User: My target is a thioredoxin-dependent peroxiredoxin from Archaea, and my binder is a 63-residue minibinder.

Target sequence: MASLLAPGTVAPDFTARDQDGNPVRLEDLRGRPVVLYFYPADDTPGCTREACAFRDRIEAFRSAGALVFGVSTQDEASHREFRDKYALNFPLLADPTKELSRRYNALGLLGVAKRVTYVIGPEGTIRAAFQKVDPKAHEREALRAVAAIQGGTP

Starting binder: DDDDDDYTMDEMYDAAVYLLREARKAEAGGGSEDALREILRMAEQFRVAFNRLMRRLRREAQQ

Structure prediction before any mutation:
């Protein structure tokens, strides 16, 4: 199945560790929008542009009550190095078993993730999903989707 | 035509960098047979995907 998970779908649950070994469980994040963006590999040109775009706008996400997570299939040590090199300010989740990427239909070439972004609503369902846009556009589109969650509240 | 697993140029570029870094790690680690075999498998996957991208770009240029 190559299609992205559709808006309205219950976001697959997961537990993954960030670059510092801290567990992150999706079920623990209810009540807040979650941006879960998948990227091929740490410290590659496109992935760096994408991560830096999220870093530079992190306060906009925080002001909207949203959490941001990057995911790739590399391990915690690789993510620590990437985080430190570019002063990233949001968690990077390690997916060495590829299970998280697979559950989100985001596993791609060479056993690495595709560049796919999901925005998960505070209720735990997919609110937006997109791919095949410029790496820096992922941050912009994710923020638009987060804003729409806030604007759609009755 | 190719399916939803088509990759963008940016994804292919990032994949190429990843592939070469993994190859360098395998070399630095002594070049075990298992590690080198994995690199070759990855290189073949890359070749196939890159050819799909080139075919798509050629079709788009001809429309």
């Amino acid at each position: 199945m190559a299609s992205l998970l559709a808006p309205g779908t219950v976001a697959p649950d997961f537990t993954a560790r960030d670059q510092d070994g801290n567990p992150v469980r999706l079920e623990d994040l209810r009540g807040r929008p979650v941006v879960l963006y998948f990227y091929p590999a740490d410290d590659t040109p496109g992935c760096t542009r994408e991560a830096c775009a999220f870093r530079d706008r992190i306060e906009a996400f925080r002001s909207a009550g949203a959490l941001v997570f990057g995911v790739s299939t590399q391990d915690e040590a690789s993510h620590r190095e990437f985080r430190d090199k570019y002063a990233l300010n949001f968690p990077l989740l390690a997916d060495p078993t590829k299970e998280l990427s697979r559950r989100y239909n985001a596993l791609g070439l060479l056993g690495v993730a595709k560049r796919v972004t999901y925005v998960i609503g505070p209720e735990g369902t997919i609110r937006a999903a997109f791919q095949k846009v410029d790496p820096k556009a992922h941050e912009r589109e994710a923020l638009r989707a987060v804003a729409a969650i806030q604007g759609g509240t009755p | 035509d190719d399916d939803d697993d088509d990759y963008t140029m940016d994804e292919m570029y990032d994949a190429a960098v990843y592939l070469l870094r993994e190859a360098r790690k395998a070399e630095a680690g002594g070049g075990s047979e298992d590690a080198l075999r994995e690199i070759l498998r990855m290189a073949e996957q890359f070749r196939v995907a890159f050819n799909r991208l080139m075919r798509r770009l050629r079709r788009e240029a001809q429309q």

What is the site like?

Model: It surrounds the target's C47, where the stretch from P40 to G46 lies near positively charged R49 and R115. Target L109, L110 and V112 offer a hydrophobic patch, and K114 and K132 add more positive charge. Every structure and outcome here is computed, and none is measured.

User: The binder's loop residue D5 has no stable contact with the target. What does D5->E do?

Model: Predicted affinity is about the same, so the starting design remains the current lead. The longer glutamate forms salt bridges with target K114 and K132, while binder D14 loses its packing against target P40 and C47. These changes may offset each other.

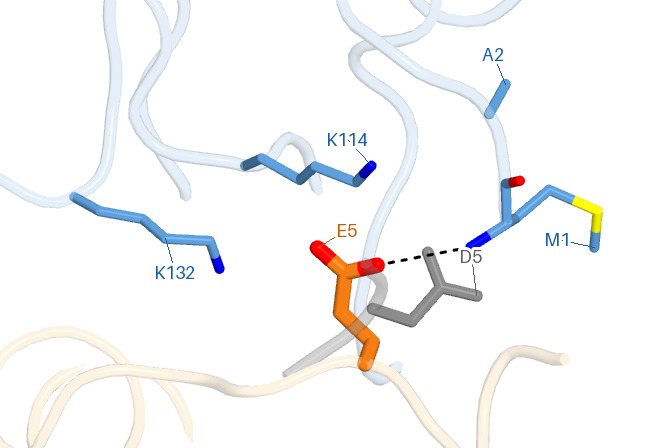
D5->E near target K114 and K132, with the old side chain gray, the new one orange and target residues blue. These views use one predicted model apiece and draw its polar contacts as dashes; the description keeps to bonds found in a majority of the models.

User: Binder E11 rests against target R115 and hydrogen-bonds to its backbone, and binder Q45 bonds to the backbone of target L110. What about E11->D + Q45->E?

Model: Predicted affinity rises, and this variant becomes the current lead. D11 forms a salt bridge with target R115, while E45 keeps the backbone bond and settles against target L109 and L110. Binder D6 also pairs with target K132, although binder M12 and A49 ease away from target L109. The shorter acid may suit the arginine better, but neither substitution is tested alone.

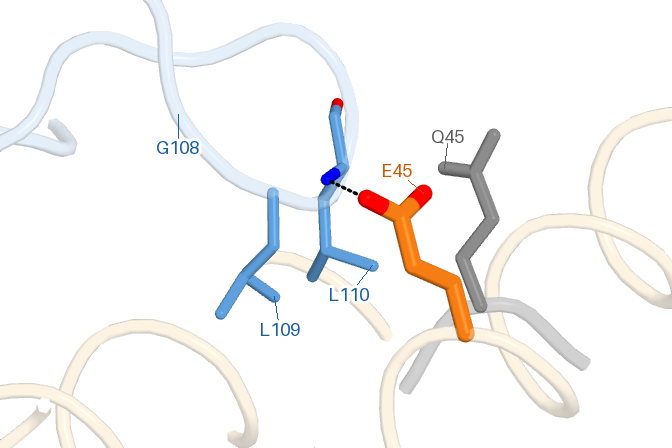
Q45->E beside target G108, L109 and L110.

User: Binder D10 and D11 pair with target R49 and R115, while binder M12 and F46 graze target L109 and L110. How does D10->S + D11->N + M12->A + F46->A fare?

Model: Predicted affinity falls sharply, and the binder cannot be placed reliably. Removing the acids that face the arginines is a plausible cause, though trimming large hydrophobic side chains could also destabilize the binder's fold.

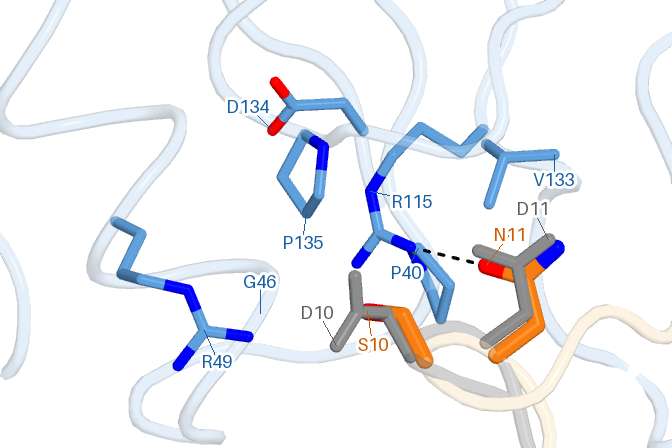
D10->S + D11->N with target R49, R115, D134 and P135.

User: Binder V17 lies against target T44. What happens with V17->S?

Model: It is expected to hurt, so valine stays. Serine still touches T44, but binder D6 loses its salt bridge with target K132. A small polar side chain probably covers the threonine's methyl group less well.

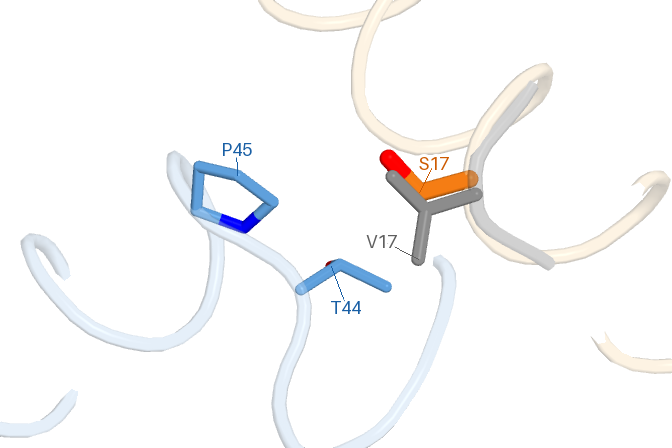
V17->S next to target T44 and P45.

User: Binder Y7 bonds to the backbone of target L109, and binder R21 to that of target D42 and D43. Binder Y13 meets target P45, and binder Y18 meets target A41, L110 and V112. What about Y7->D + Y13->R + Y18->F + R21->H?

Model: Predicted affinity falls a long way, and the binder shifts. D7 has no lasting contact, H21 trades the backbone bonds for contact with target T44, and R13 brings positive charge near target R115. F18 keeps the tyrosine's partners. Lost hydrogen bonds and charge repulsion are likely contributors, but their shares cannot be separated.

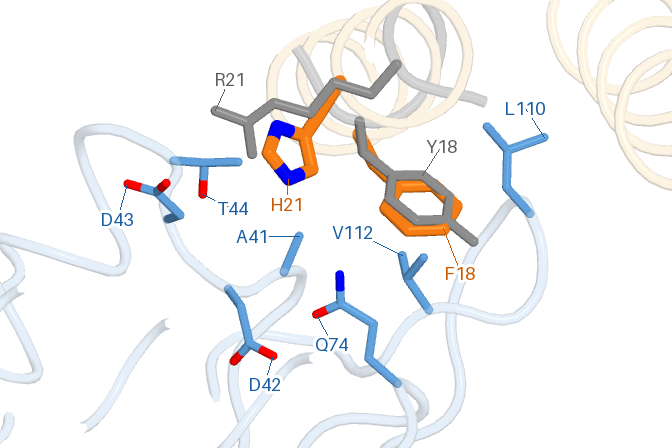
Y18->F + R21->H among target A41, D42, D43, T44, L110 and V112.

User: Binder A15 only just reaches target L109 and L110. What does A15->L do?

Model: It is expected to help, and it joins the current lead. L15 nestles against both target leucines with no other contact changing, which suggests that it fills hydrophobic space left open by alanine.

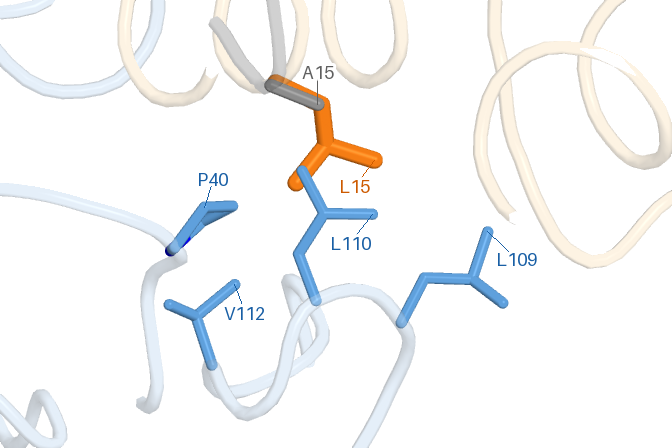
A15->L with target P40, L109, L110 and V112.

User: Neither D2 nor D3 in the binder's opening loop has a regular partner on the target. And D2->I + D3->N?

Model: Predicted affinity hardly moves, and the pair is not kept. I2 brushes target M1, N3 stays free, and binder D6 gains contact with target Q131. These positions seem too loosely engaged to matter much here.

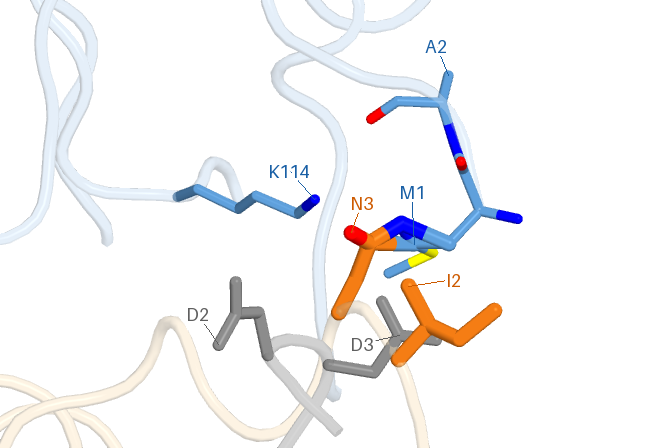
D2->I + D3->N near target M1, A2 and K114, with the old binder overlaid on the new pose.

User: Binder D1, D2 and D4 lack stable contacts, while binder R21 bonds to the backbone of target D42 and D43. What comes of D1->S + D2->I + D4->V + R21->Q?

Model: Predicted affinity rises, making this the current lead. S1 stays free, I2 and V4 skim target L109, and Q21 keeps only the bond to target D43. Binder D6, V17 and A49 gain contact with target Q131, P45 and L109 respectively, while binder D14 loses its hydrogen bond to target T44. A less acidic tail or broader packing might explain the gain, but no single substitution can be credited.

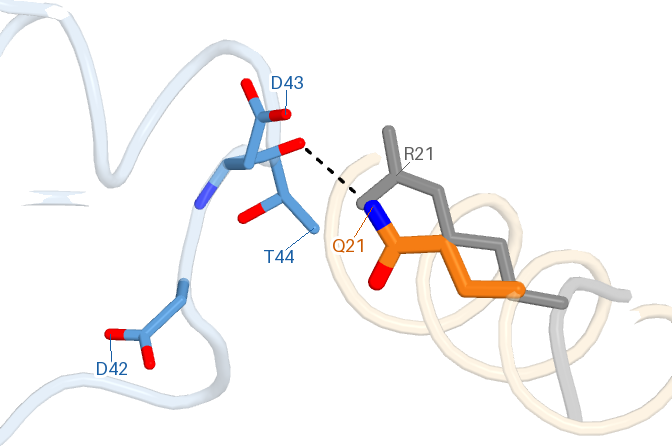
R21->Q beside target D42, D43 and T44.

User: Binder D14 bonds to the backbone of target G46 and C47 and pairs with target R115. Binder Y18 covers target A41, L110 and V112, and target L109 meets binder A49 and, faintly, V4. What about V4->L + D14->E + Y18->E + A49->S?

Model: This is expected to hurt badly, and no dependable pose emerges. Glutamate may be too long for the aspartate's niche, and E18 would put a charge against a hydrophobic surface. Either could disrupt the interface.

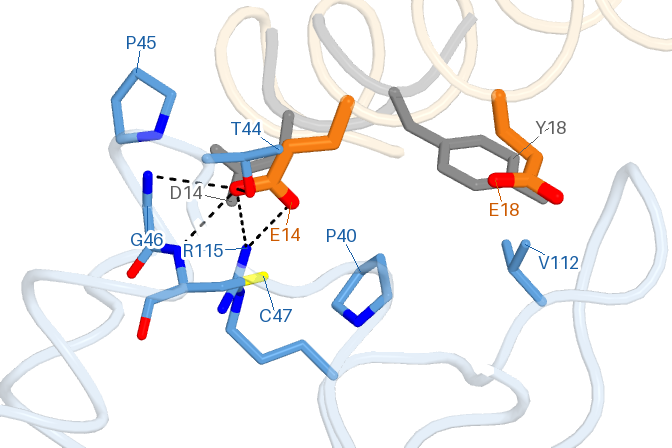
D14->E + Y18->E with target T44, G46, C47, V112 and R115.

User: Starting from those same contacts of binder V4 and D14, what does V4->L + D14->R give?

Model: Predicted affinity falls steeply, again without a trustworthy placement. Arginine would bring bulk and positive charge toward target R115, so it is a likelier cause than the peripheral leucine, though it is not isolated here.

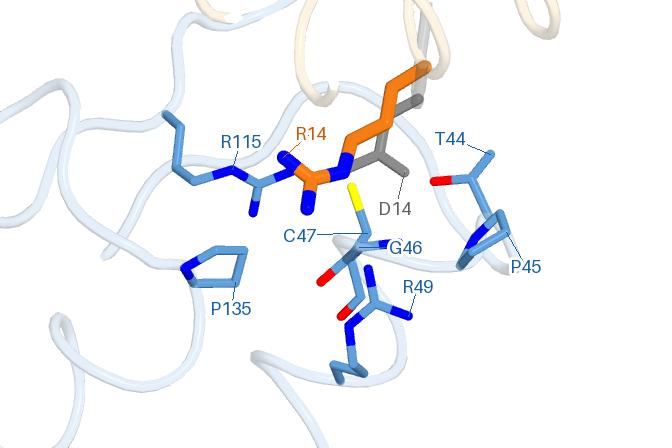
D14->R amid target T44, G46, C47, R49 and R115.

User: Binder Y13 leans on target P45, and binder Q21 bonds to the backbone of target D43. How about Y13->W + Q21->S?

Model: Predicted affinity is essentially unchanged, and the current lead stands. W13 still covers the proline, S21 loses contact, and binder D14 regains its hydrogen bond to target T44. Another aromatic ring appears acceptable at position 13, and the bond from position 21 may be dispensable or compensated.

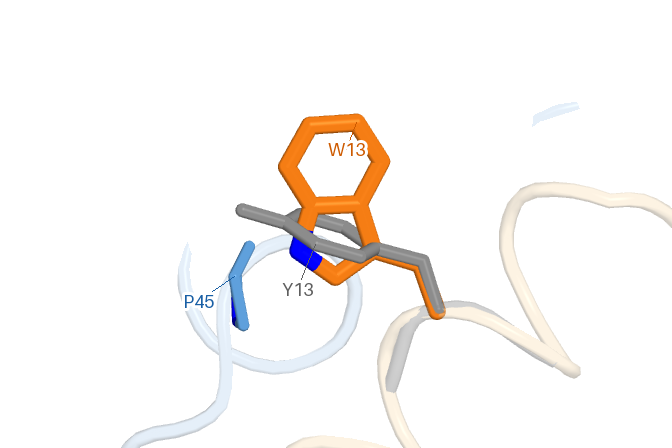
Y13->W next to target P45.

User: Binder Y18 contacts target A41, L110 and V112. What does Y18->I do alone?

Model: Predicted affinity falls. I18 keeps target A41 and V112 and reaches P40, but gives up L110. Binder Q21 loses its bond to target D43, and binder D14 loses packing against target C47 while regaining the bond to T44. The broad ring probably spans this patch better than a short, branched side chain.

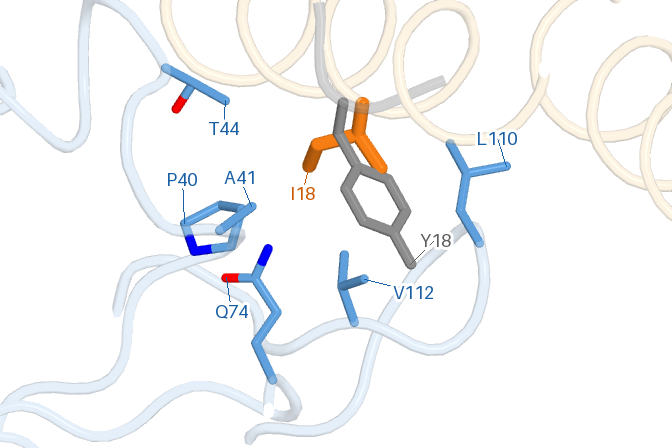
Y18->I among target P40, A41, L110 and V112.

User: Binder Y13 sits on target P45, and binder E45 lies against target L109 and L110, bonding to the latter's backbone. What about Y13->M + E45->P?

Model: The pair is expected to hurt. M13 makes no lasting contact, and P45 loses the hydrogen bond and only grazes the leucines. Proline may also distort the binder's second helix, so either substitution could be responsible.

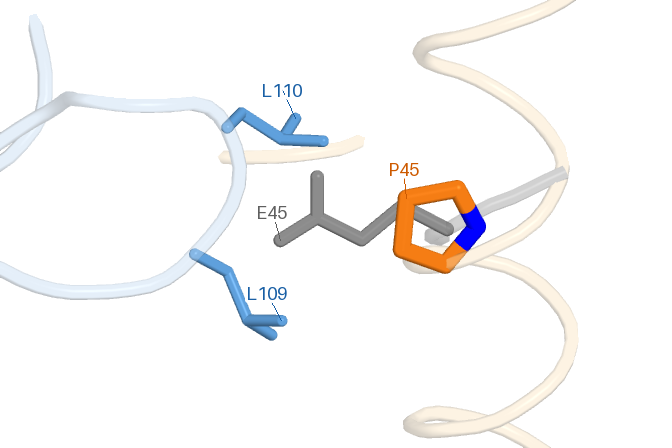
E45->P beside target L109 and L110.

User: Binder I2 lightly brushes target L109. What happens with I2->W?

Model: Predicted affinity stays about level, so isoleucine remains. Tryptophan makes fuller contact with L109, and binder D6 moves its packing from target Q131 to K114. Extra contact from a presumably flexible tail may be worth little.

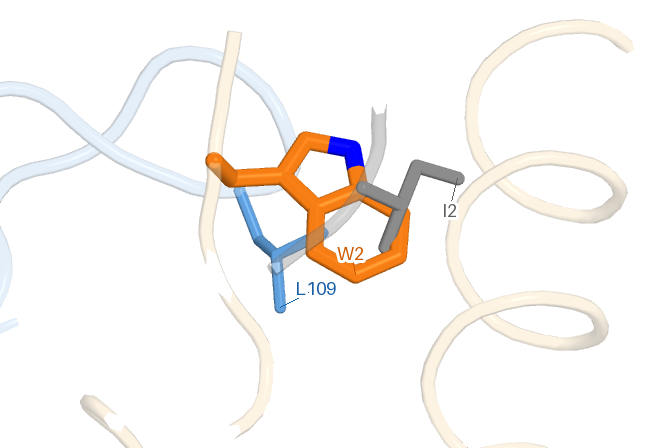
I2->W near target L109, with the old binder superimposed on the new pose.

User: Binder D3 grazes target M1, binder D6 pairs with target K114, binder Y7 bonds to the backbone of target L109, and binder D10 pairs with target R49. How does D3->L + D6->Y + Y7->L + D10->Q fare?

Model: Predicted affinity falls, and the binder changes position. L3 is free, and Y6 only skims target Q131 and V133. L7 touches target L109 without the hydrogen bond, while Q10 bonds to target R49 and meets G46 and P135. The new contacts apparently fail to replace the lost salt bridges and backbone bond.

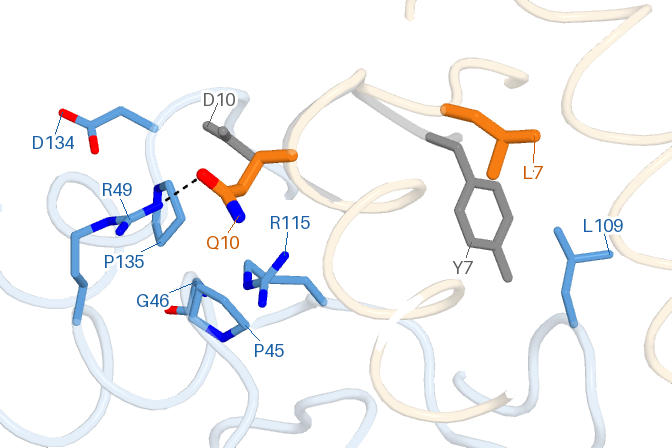
D10->Q + Y7->L with target G46, R49, L109 and P135.

User: Binder D10 and D14 pair with target R49 and R115, and binder L15 and Y18 cover the patch around target L110. What about D10->S + D14->Y + L15->F + Y18->H?

Model: Predicted affinity falls greatly, and the pose is too uncertain to describe. Losing both acids while adding bulky rings could spoil charge pairing and fit together.

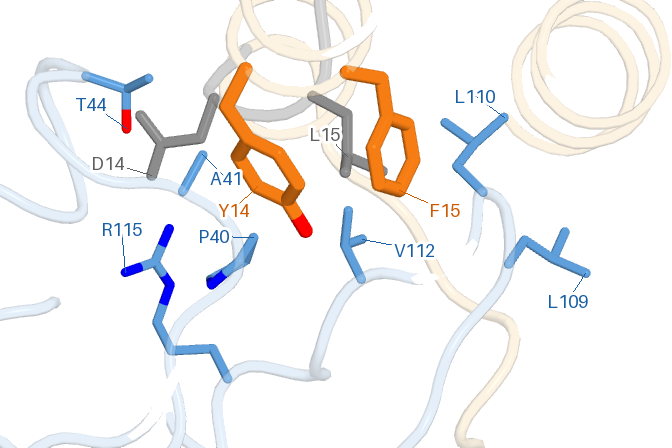
D14->Y + L15->F near target T44, L109, L110 and R115.

User: Binder D11 and D14 both pair with target R115, binder V17 touches target T44 and P45, and binder M42 touches target L110. What does D11->E + D14->L + V17->I + M42->K do?

Model: It is expected to hurt severely, with a shift in pose. E11 keeps its salt bridge and K42 still meets target L110, but I17 loses contact and L14 only brushes target A41 and T44. Leucine's side chain can neither accept hydrogen bonds nor pair with arginine, which may explain much of the loss.

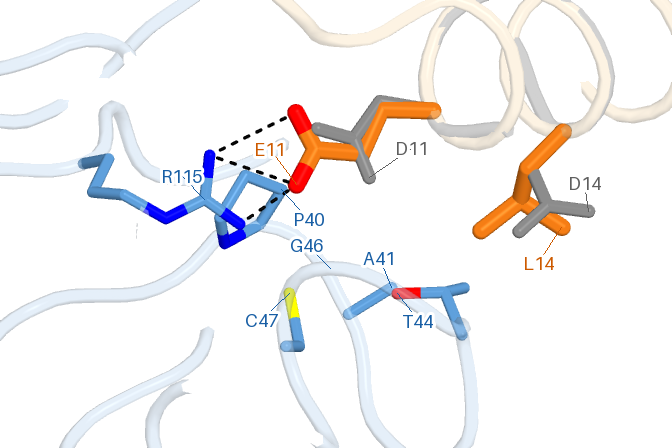
D14->L + D11->E with target P40, T44, G46, C47 and R115, the old binder overlaid on the new pose.

User: Binder D14 fits against target T44, G46 and C47 and pairs with target R115. What about D14->Y by itself?

Model: Predicted affinity falls sharply, and the binder is displaced. Y14 lies against target A41 and T44, without the backbone bonds or the salt bridge. This isolates position 14 and suggests that the niche needs a short acid, consistent with the large losses in variants carrying glutamate, arginine or leucine there.

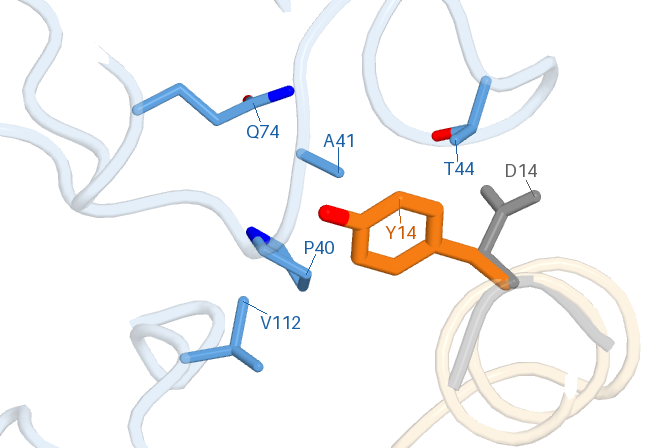
D14->Y near target P40, A41, T44 and V112, with the old binder superimposed on the new pose.

User: Which design comes out best overall?

Model: The current lead, carrying D1->S + D2->I + D4->V + E11->D + A15->L + R21->Q + Q45->E. Its predicted affinity is far above that of the start, and its interface is modelled with confidence.

Final binder: SIDVDDYTMDDMYDLAVYLLQEARKAEAGGGSEDALREILRMAEEFRVAFNRLMRRLRREAQQ

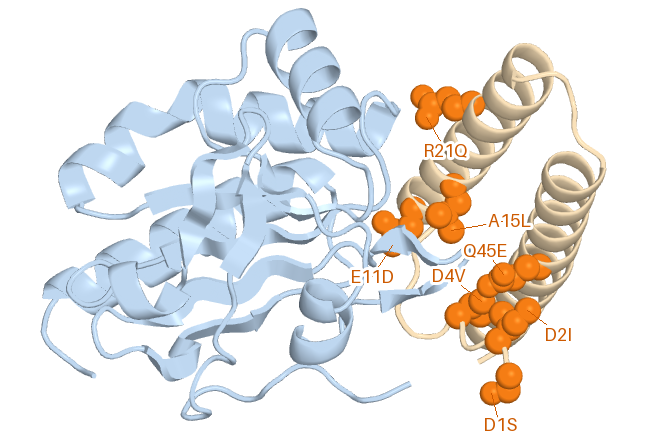
The whole final complex, with the target pale blue, the binder pale orange and side chains that differ from the start as orange spheres.

User: What does this target want from a binder?

Model: Above all, the predictions favor aspartate at binder position 14, bonding to the backbone of target G46 and C47 and pairing with R115. Acids at binder positions 10 and 11 complement target R49 and R115, though that evidence comes from combined substitutions.

They also favor hydrophobic cover nearby: binder L15 on target L109 and L110, binder V17 on target T44 and P45, and binder Y18 across target A41, L110 and V112. Less certain support comes from an aromatic ring at binder position 13 and from the hydrogen bonds of binder Y7 and E45 to the target's backbone. The binder's first few residues appear more tolerant.

The predictions argue against replacing binder D14, shrinking the side chains at binder positions 17 and 18 and, more tentatively, putting positive charge near target R115 or proline at binder position 45.